Editing a minibinder against Exosporium protein C

Our target is Exosporium protein C: MAQIVSYNASVPTNFNDSISRTVPTTQIILAEFGLTIPTIDTDVVLSGSVGLRSALGAPDVLFRVLRDSSVIASTISSPLAILEFRNIPLSFVDRNVTTVFHVYRLTAQLSTSSITTNATVVGPVSLIGNAIQD

We start from this 94-residue minibinder: SLSKAEAKEIAKELWDAMDQFFEKASKKELSEEEKRYVEEIRSAYEKLKAKRPEYEDNPEEFIEEFKENVAPKIQEYRRYLRAEKFQKKLKSNQ

The two are predicted to dock like this:
């Protein structure tokens, strides 16, 4: 029977329109947490949410999840229309994570450099990790 | 429907975003084609700026006029940039 052997989360905000973080063409960190991995044969189930809005619209927004320095997941939002709000759900599994301790980060960046691009993280923002041993 | 307060907030966001757009455009080396798109956007935006006092009490009117007169030109420029980027990718993969 699978068991949760560790848990952590980073939840800057649970609410829409509660923060304002411009998404640049370089990487920004939206949420991060440390997670102890006490046993071998452990997978980490990651879930979360990012609320975006754009005044002028935006091209694809690239989201990544990192374990330490390694990218373990990515997703791309489709282009935002002018004045569009969009909530991006996140669901990933990081398999066979080594023991001791790791840092998980959720990041965002614009996929292209463009003066027409305007994307802002306005909330909600969360990243949740459950370490599961089978 | 939007309340007047909600419309004022959206209008402020649009005004601020356009100021940032032109600031970015002034700092970047634009191609001649890009300059034409930016100048069409500027011309449309300046017509709205000239009416700014009227919009103070009518933010919904500003939002509708922006969507009708400025937003399509921004979308045309964005489509141009996307098409240009796609052509670059095709050439670099050959």
């Amino acid at each position: 029977m699978a068991q949760i052997v560790s848990y952590n989360a980073s939840v800057p905000t649970n609410f829409n329109d509660s923060i304002s973080r411009t998404v640049p063409t370089t990487q920004i960190i939206l949420a991060e947490f440390g997670l102890t991995i006490p046993t071998i044969d452990t997978d980490v189930v990651l879930s979360g949410s990012v609320g975006l809005r754009s005044a002028l619209g935006a091209p694809d927004v690239l989201f990544r999840v990192l374990r330490d320095s390694s990218v373990i997941a990515s997703t791309i939002s489709s282009p935002l229309a002018i004045l569009e709000f969009r909530n991006i759900p996140l669901s990933f599994v990081d398999r066979n994570v080594t023991t001791v301790f790791h840092v998980y980060r959720l990041t965002a960046q614009l996929s292209t450099s463009s003066i027409t691009t305007n994307a802002t993280v306005v909330g909600p923002v969360s990243l949740i990790g459950n370490a599961i041993q089978d | 429907s939007l309340s007047k307060a909600e419309a004022k907030e959206i209008a402020k966001e649009l005004w601020d975003a356009m100021d940032q757009f032109f600031e970015k455009a002034s700092k970047k080396e634009l191609s001649e084609e890009e300059k034409r798109y930016v100048e069409e956007i500027r011309s449309a935006y300046e017509k709205l700026k000239a009416k700014r006092p009227e919009y103070e009490d009518n933010p919904e009117e500003f939002i509708e006029e922006f969507k009708e007169n400025v937003a399509p030109k921004i979308q045309e420029y964005r489509r141009y940039l996307r098409a240009e980027k796609f052509q670059k990718k095709l050439k670099s993969n050959q």

The site is made of target loops, which the binder meets with its first and third helices. On the first, Ile10, Leu14, Ala17 and Met18 cover the target's Ala55, Leu56 and Leu83, Glu13 forms a salt bridge with target Arg53, and Phe21 and Lys24 reach target Ile115. On the third, Phe66 rests against target Leu56, Gln75 against target Ile82, and Tyr77 and Arg78 against target Thr116.

All the structures and binding changes here are computed, and none has been measured. We compare each mutant with the parent, meaning the best design so far.

After we change Glu9 to Gln, the binder is predicted to bind as before. The glutamate, on the first helix, has no lasting partner, and the glutamine only grazes target Ser20 and Arg53. Binder Met18 also loses touch with target Leu56. We keep the parent.

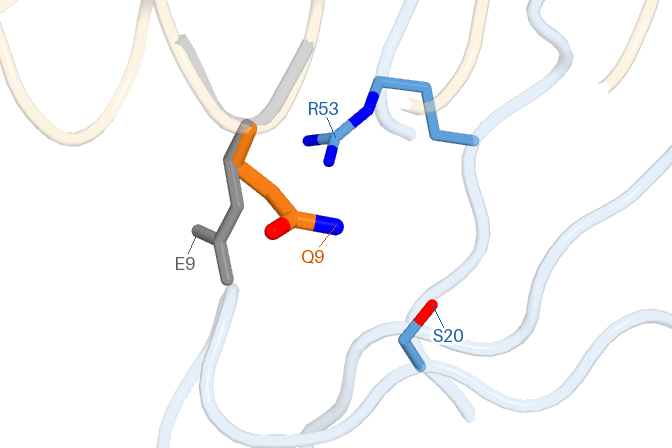
Glu9 to Gln near target Ser20 and Arg53, with the old binder laid onto the new pose, the old side chain gray, the new one orange and target residues blue. These views use one predicted model apiece and draw its polar contacts as dashes; the discussion ignores those that don't recur across predictions.

Lys28 to Ala with Glu68 to Lys seems binding-neutral in the prediction. The binder's loop residue Lys28 skims target Ser113, Ser114 and Ile115, and alanine skims only the last. Position 68, on the third helix, engages nothing with either charge, so the parent stays.

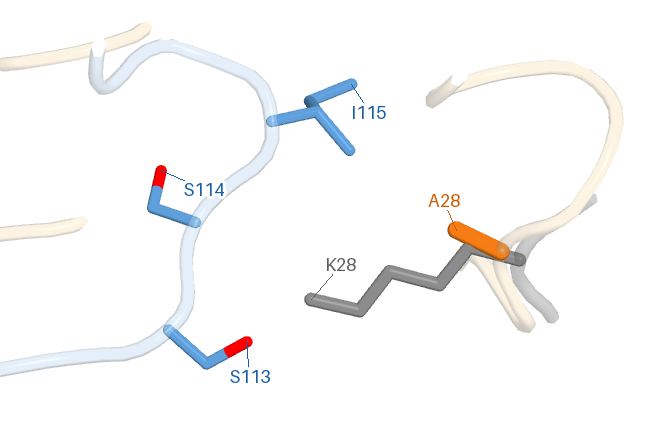
Lys28 to Ala beside target Ser113, Ser114 and Ile115.

Phe66 to Asp leaves the predicted hold looser than the parent's. The ring lies against target Leu56, and with aspartate the binder can no longer be placed reliably. A plausible reading is that a small charged group, which prefers water, is a poor neighbour for that leucine. We drop the edit.

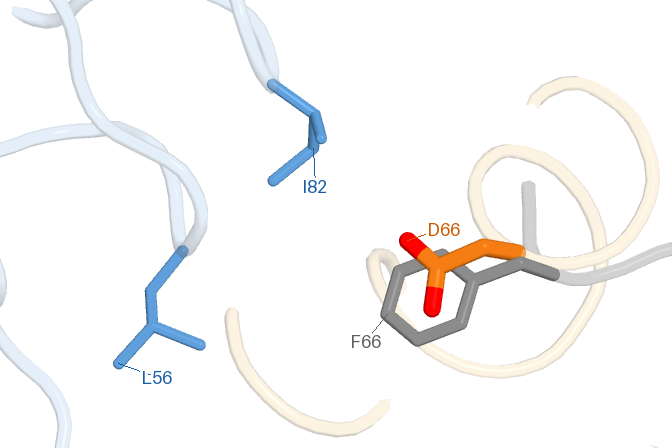
Phe66 to Asp with target Leu56 and Ile82.

After Glu9 to Gln together with Leu14 to Ile, the binder is predicted to bind tighter. Gln9 now leans on target Asp17 and hydrogen-bonds to the backbone of target Ile19. Further along the helix, Ile14 keeps the leucine's contact with target Leu83 but gives up Ala55. Binder Ile10, Phe21 and Lys67 pick up target Arg53, Leu56 and Leu83 respectively, while binder Met18 leaves Leu56. Since Gln9 alone makes little difference, the isoleucine seems to matter, alone or in partnership, perhaps because its earlier branch point reseats the helix. This mutant becomes the parent.

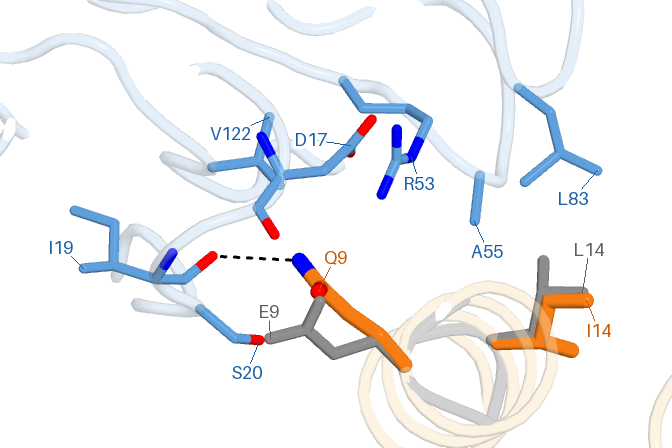
Leu14 to Ile and Glu9 to Gln among target Asp17, Ile19, Ala55 and Leu83, with the old binder laid onto the new pose.

Ala71 to Leu seems to help binding, as modelled. Both side chains reach from the third helix to target Ile82, but leucine offers more nonpolar surface and probably covers it better. Binder Ile74 also gains target Thr116. Against that, binder Phe21, Gln75 and Arg78 lose target Leu56, Ile82 and Ala58 respectively, and binder Glu13 comes near the like charge of target Asp17. We carry Leu71 forward.

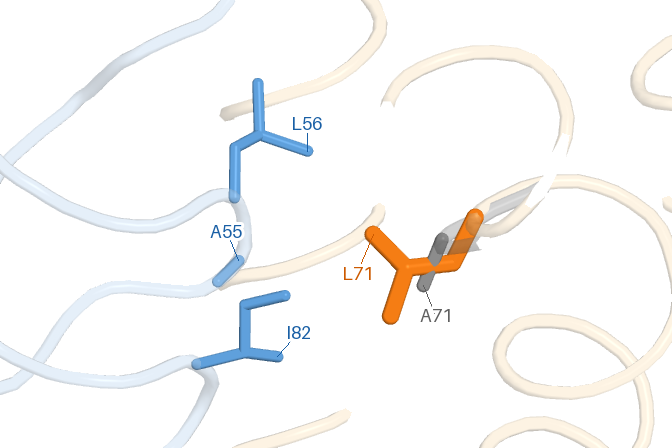
Ala71 to Leu with target Ala55, Leu56 and Ile82.

Phe66 to Tyr with Ala83 to Lys leaves the computed hold tighter. In this parent, Phe66 only brushes target Ala55 and Leu56. Tyrosine keeps the ring and adds a hydroxyl, and it both meets target Leu83 and hydrogen-bonds to the backbone of target Ala55. Binder Lys24 meanwhile loses its hydrogen bonds to the target backbone at Ser114 and Thr117. The binder's own position 83 has no stable contact before or after, so tyrosine is the likelier cause, though the pair does not separate them. Both edits join the parent.

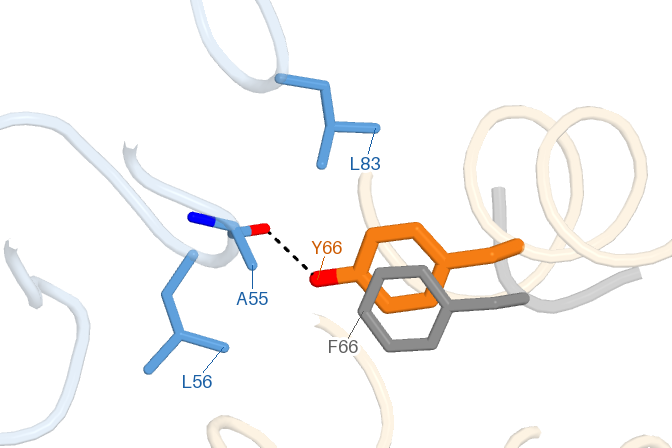
Phe66 to Tyr with target Ala55, Leu56 and Leu83.

After Ser43 to Gln and Tyr77 to Leu, the binder is expected to bind much as it did. Position 43, on the second helix, stays out of the interface. Tyr77 spans target Ile115 and Thr116, whereas leucine retains only Thr116, apparently at little cost. Neither edit is kept.

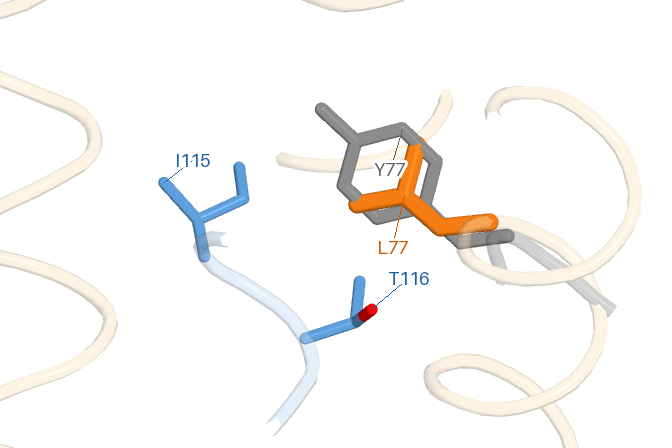
Tyr77 to Leu beside target Ile115 and Thr116.

Ile74 to Gln with Tyr77 to Gln seems to hurt predicted binding badly. In the parent, Ile74 lightly touches target Leu56 and Thr116, and Tyr77 covers target Ile115 and Thr116. The mutant has no dependable placement from which to read new contacts. Polar amides on neighbouring turns may spoil the third helix's nonpolar face, but we cannot divide the blame, and we discard both.

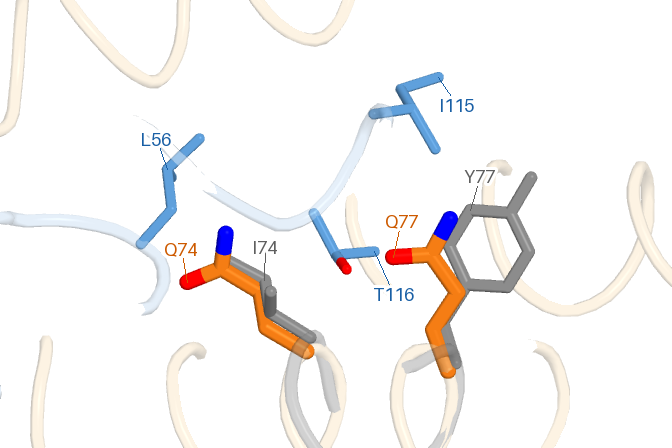
Ile74 to Gln and Tyr77 to Gln near target Leu56, Ile115 and Thr116, with the mutant laid onto the parent's pose.

Glu13 to Ile leaves the modelled grip looser. The glutamate sits near target Asp17, a like charge, but also pairs with target Arg53. Isoleucine gives up both and reaches target Thr120 and Val122. Binder Tyr66 slips off target Leu83, while binder Ile74 gains target Leu56. The new nonpolar contacts apparently do not repay the lost salt bridge and tyrosine contact, so Glu13 stays.

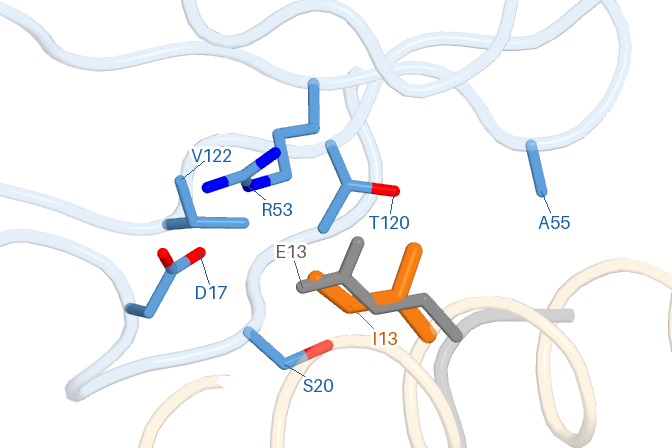
Glu13 to Ile among target Asp17, Arg53, Thr120 and Val122.

After Tyr77 to Leu and Gln94 to Asn, binding is expected to stay about the same. Leucine again holds target Thr116 and lets go of Ile115, and the binder's last residue has no steady partner in either form. The parent is unchanged.

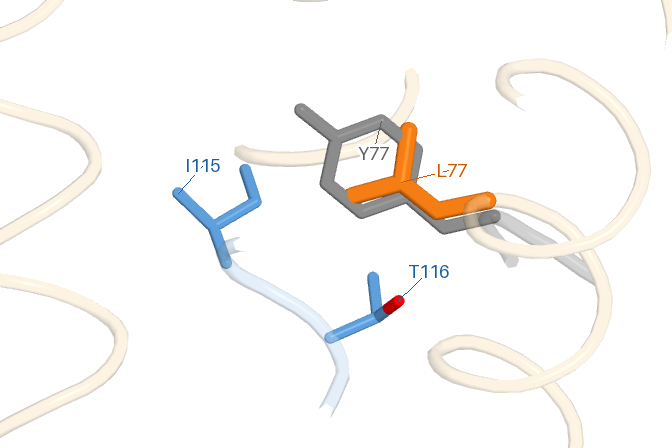
Tyr77 to Leu with target Ile115 and Thr116.

Lys4 to Leu with Lys28 to Ala looks neutral for computed binding. Position 4, early in the first helix, does not engage the target either way, and shortening Lys28 removes only a glancing touch on target Ile115. We take neither.

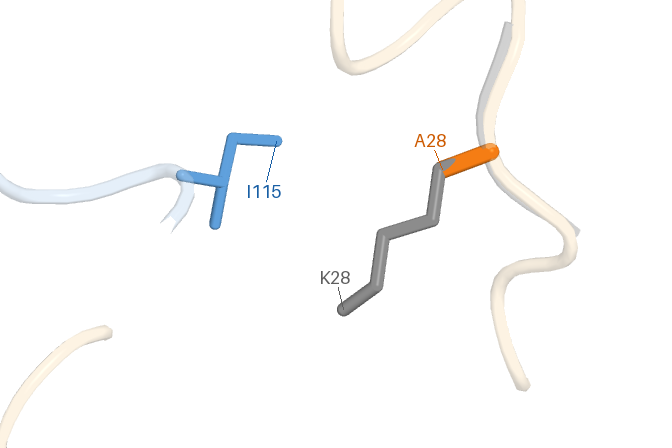
Lys28 to Ala near target Ile115.

Gln20 to Met with Arg79 to Ile leaves the predicted hold as it was. On the first helix, Gln20 hydrogen-bonds to target Thr22, while methionine lies against target Asn118 instead, possibly an even trade. Position 79, on the third helix, makes no lasting contact with either side chain. We stay with the parent.

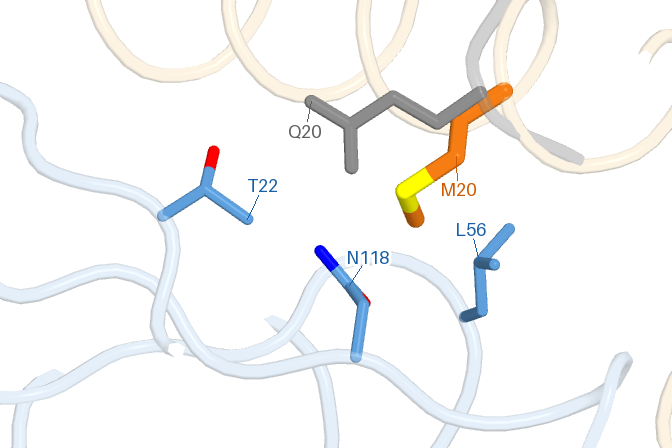
Gln20 to Met with target Thr22, Leu56 and Asn118.

After Leu71 to Ala, the binder is predicted to bind more loosely. Alanine still meets target Ile82, but presumably buries less of it, and binder Gln20 loses its hydrogen bond to target Thr22. This mirrors what we saw going the other way, and we keep the leucine.

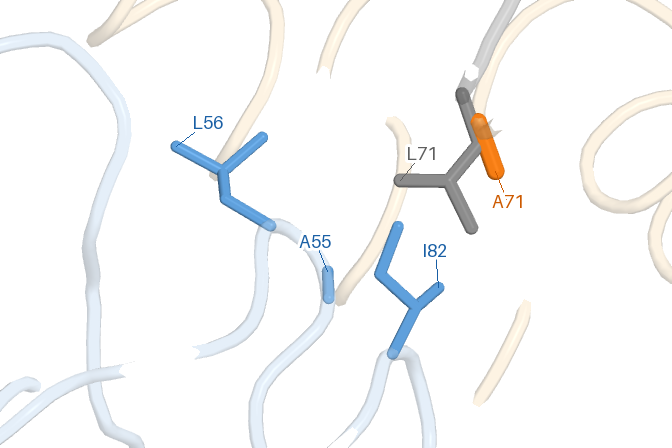
Leu71 to Ala with target Ala55, Leu56 and Ile82.

Tyr66 to Thr seems to hurt binding severely in the prediction. The hydrogen bond to the backbone of target Ala55 and the contact with target Leu83 both vanish, and threonine finds nothing in their place. It has a hydroxyl too, but probably on too short a side chain to cross the gap. Tyr66 stays.

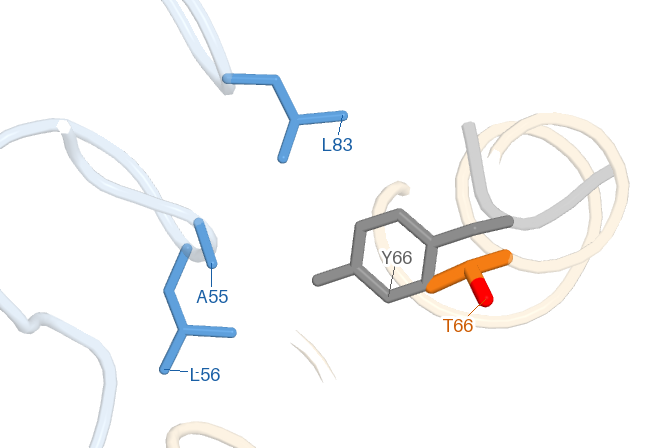
Tyr66 to Thr with target Ala55, Leu56 and Leu83.

Lys28 to Ala, by itself, leaves the computed hold about where it was. Only the faint contact with target Ile115 goes, which suggests that this loop lysine contributes little. The parent stands.

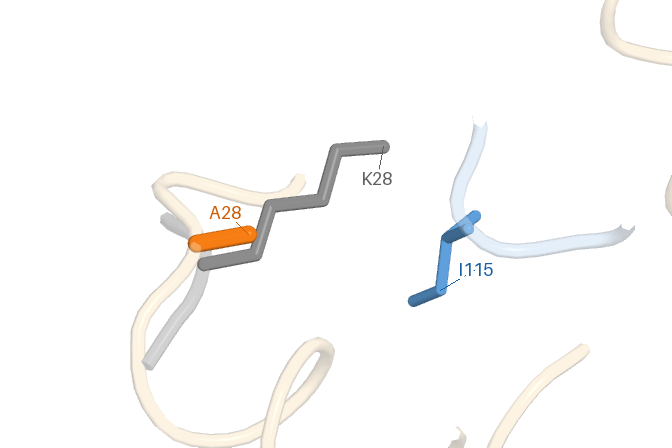
Lys28 to Ala beside target Ile115.

After Asn58 to Asp and Tyr77 to Leu, the binder is expected to bind as before. The new charge falls in a binder loop with no stable target contact, and position 77 once more loses target Ile115 while keeping Thr116. We carry neither forward.

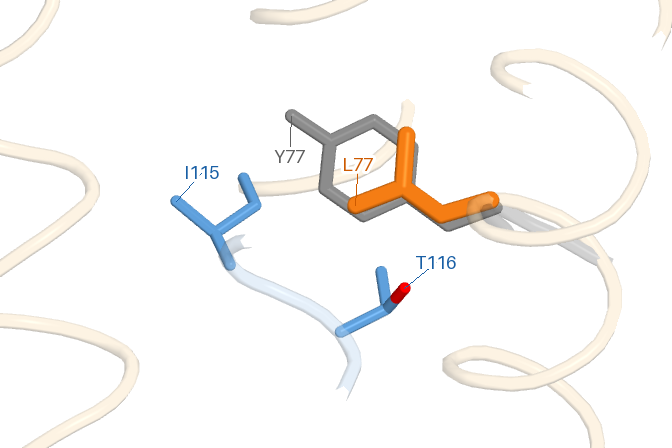
Tyr77 to Leu next to target Ile115 and Thr116.

Ile14 to Ala with Leu71 to Ala seems binding-neutral, as modelled. The alanines still meet target Leu83 and Ile82 respectively. Binder Tyr66 gains packing against target Ala55 and Ile82, binder Lys67 moves from target Leu83 to Ile82, and binder Gln20 loses its bond to target Thr22. Remember that Ala71 alone is predicted to weaken binding. Trimming both side chains may let the helices settle differently and make up the loss. The parent remains.

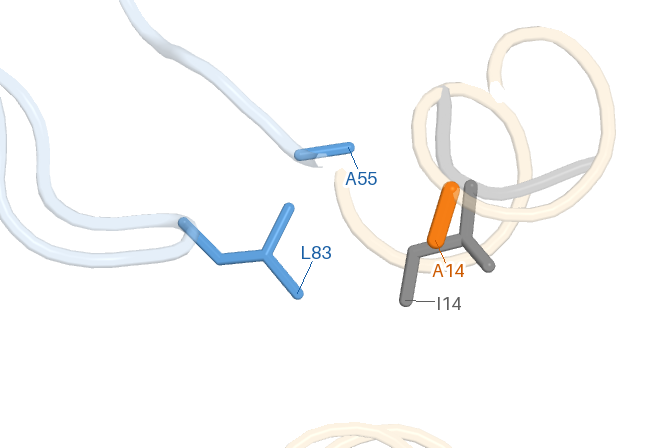
Ile14 to Ala with target Ala55 and Leu83.

Gln20 to Val with Tyr66 to Ile leaves the predicted hold far looser. Valine loses the hydrogen bond to target Thr22, isoleucine loses target Ala55 and Leu83, and neither finds a new partner, although binder Phe21 gains target Thr116. Because other mutants tolerate losing the Thr22 bond, the missing tyrosine is the stronger suspect, but valine may contribute. We drop both.

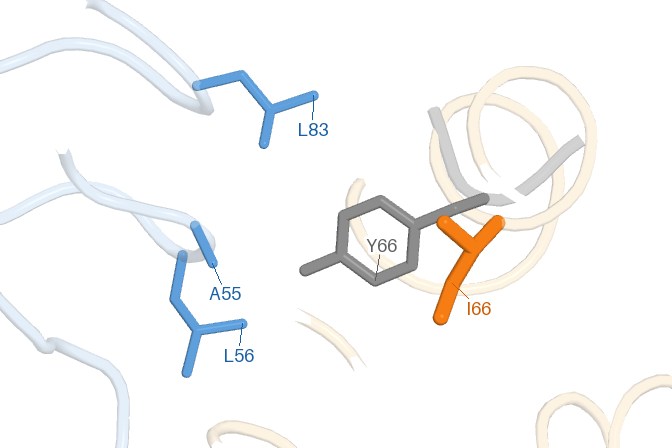
Tyr66 to Ile with target Ala55, Leu56 and Leu83.

The best design overall therefore carries Glu9 to Gln, Leu14 to Ile, Phe66 to Tyr, Ala71 to Leu and Ala83 to Lys. It is predicted to bind far better than the starting design, with a confidently modelled interface.

Here is its sequence: SLSKAEAKQIAKEIWDAMDQFFEKASKKELSEEEKRYVEEIRSAYEKLKAKRPEYEDNPEEFIEEYKENVLPKIQEYRRYLRKEKFQKKLKSNQ

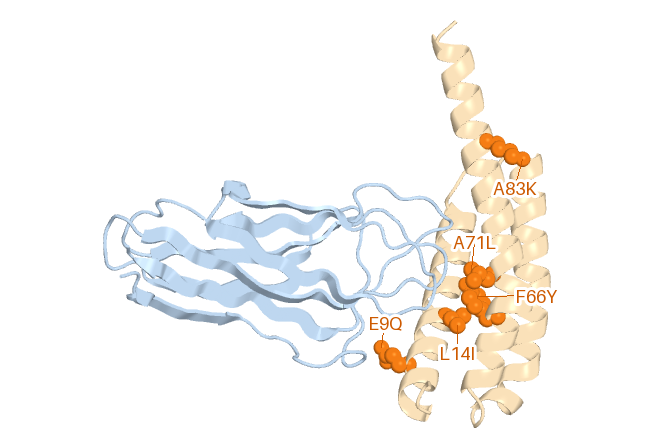
The whole final complex, with the target pale blue, the binder pale orange and the side chains that differ from the start as orange spheres.

So what does this target want? The predictions favor nonpolar cover for its loop residues Leu56, Ile82, Leu83 and Ile115, together with hydrogen bonds to the loop backbone. The clearest preference is for tyrosine at binder position 66, where it reaches both target Leu83 and the backbone of Ala55. They also favor glutamate at 13 opposite target Arg53, and glutamine at 9 in combination with isoleucine at 14. Leucine at 71 suits target Ile82, although its advantage appears to depend on what sits at 14.

Binder position 77 accepts tyrosine or leucine against target Thr116. The binder's Ile10, Ala17, Phe21, Lys24, Lys67 and Arg78 also line the modelled interface, but no mutant tests them. Position 20 tolerates methionine, and the loop at 28 seems to matter little.

The predictions argue against aspartate or threonine at 66, and probably isoleucine there too. They also argue against trading the salt bridge at 13 for nonpolar contact, shrinking 71 on its own, and making 74 and 77 polar together.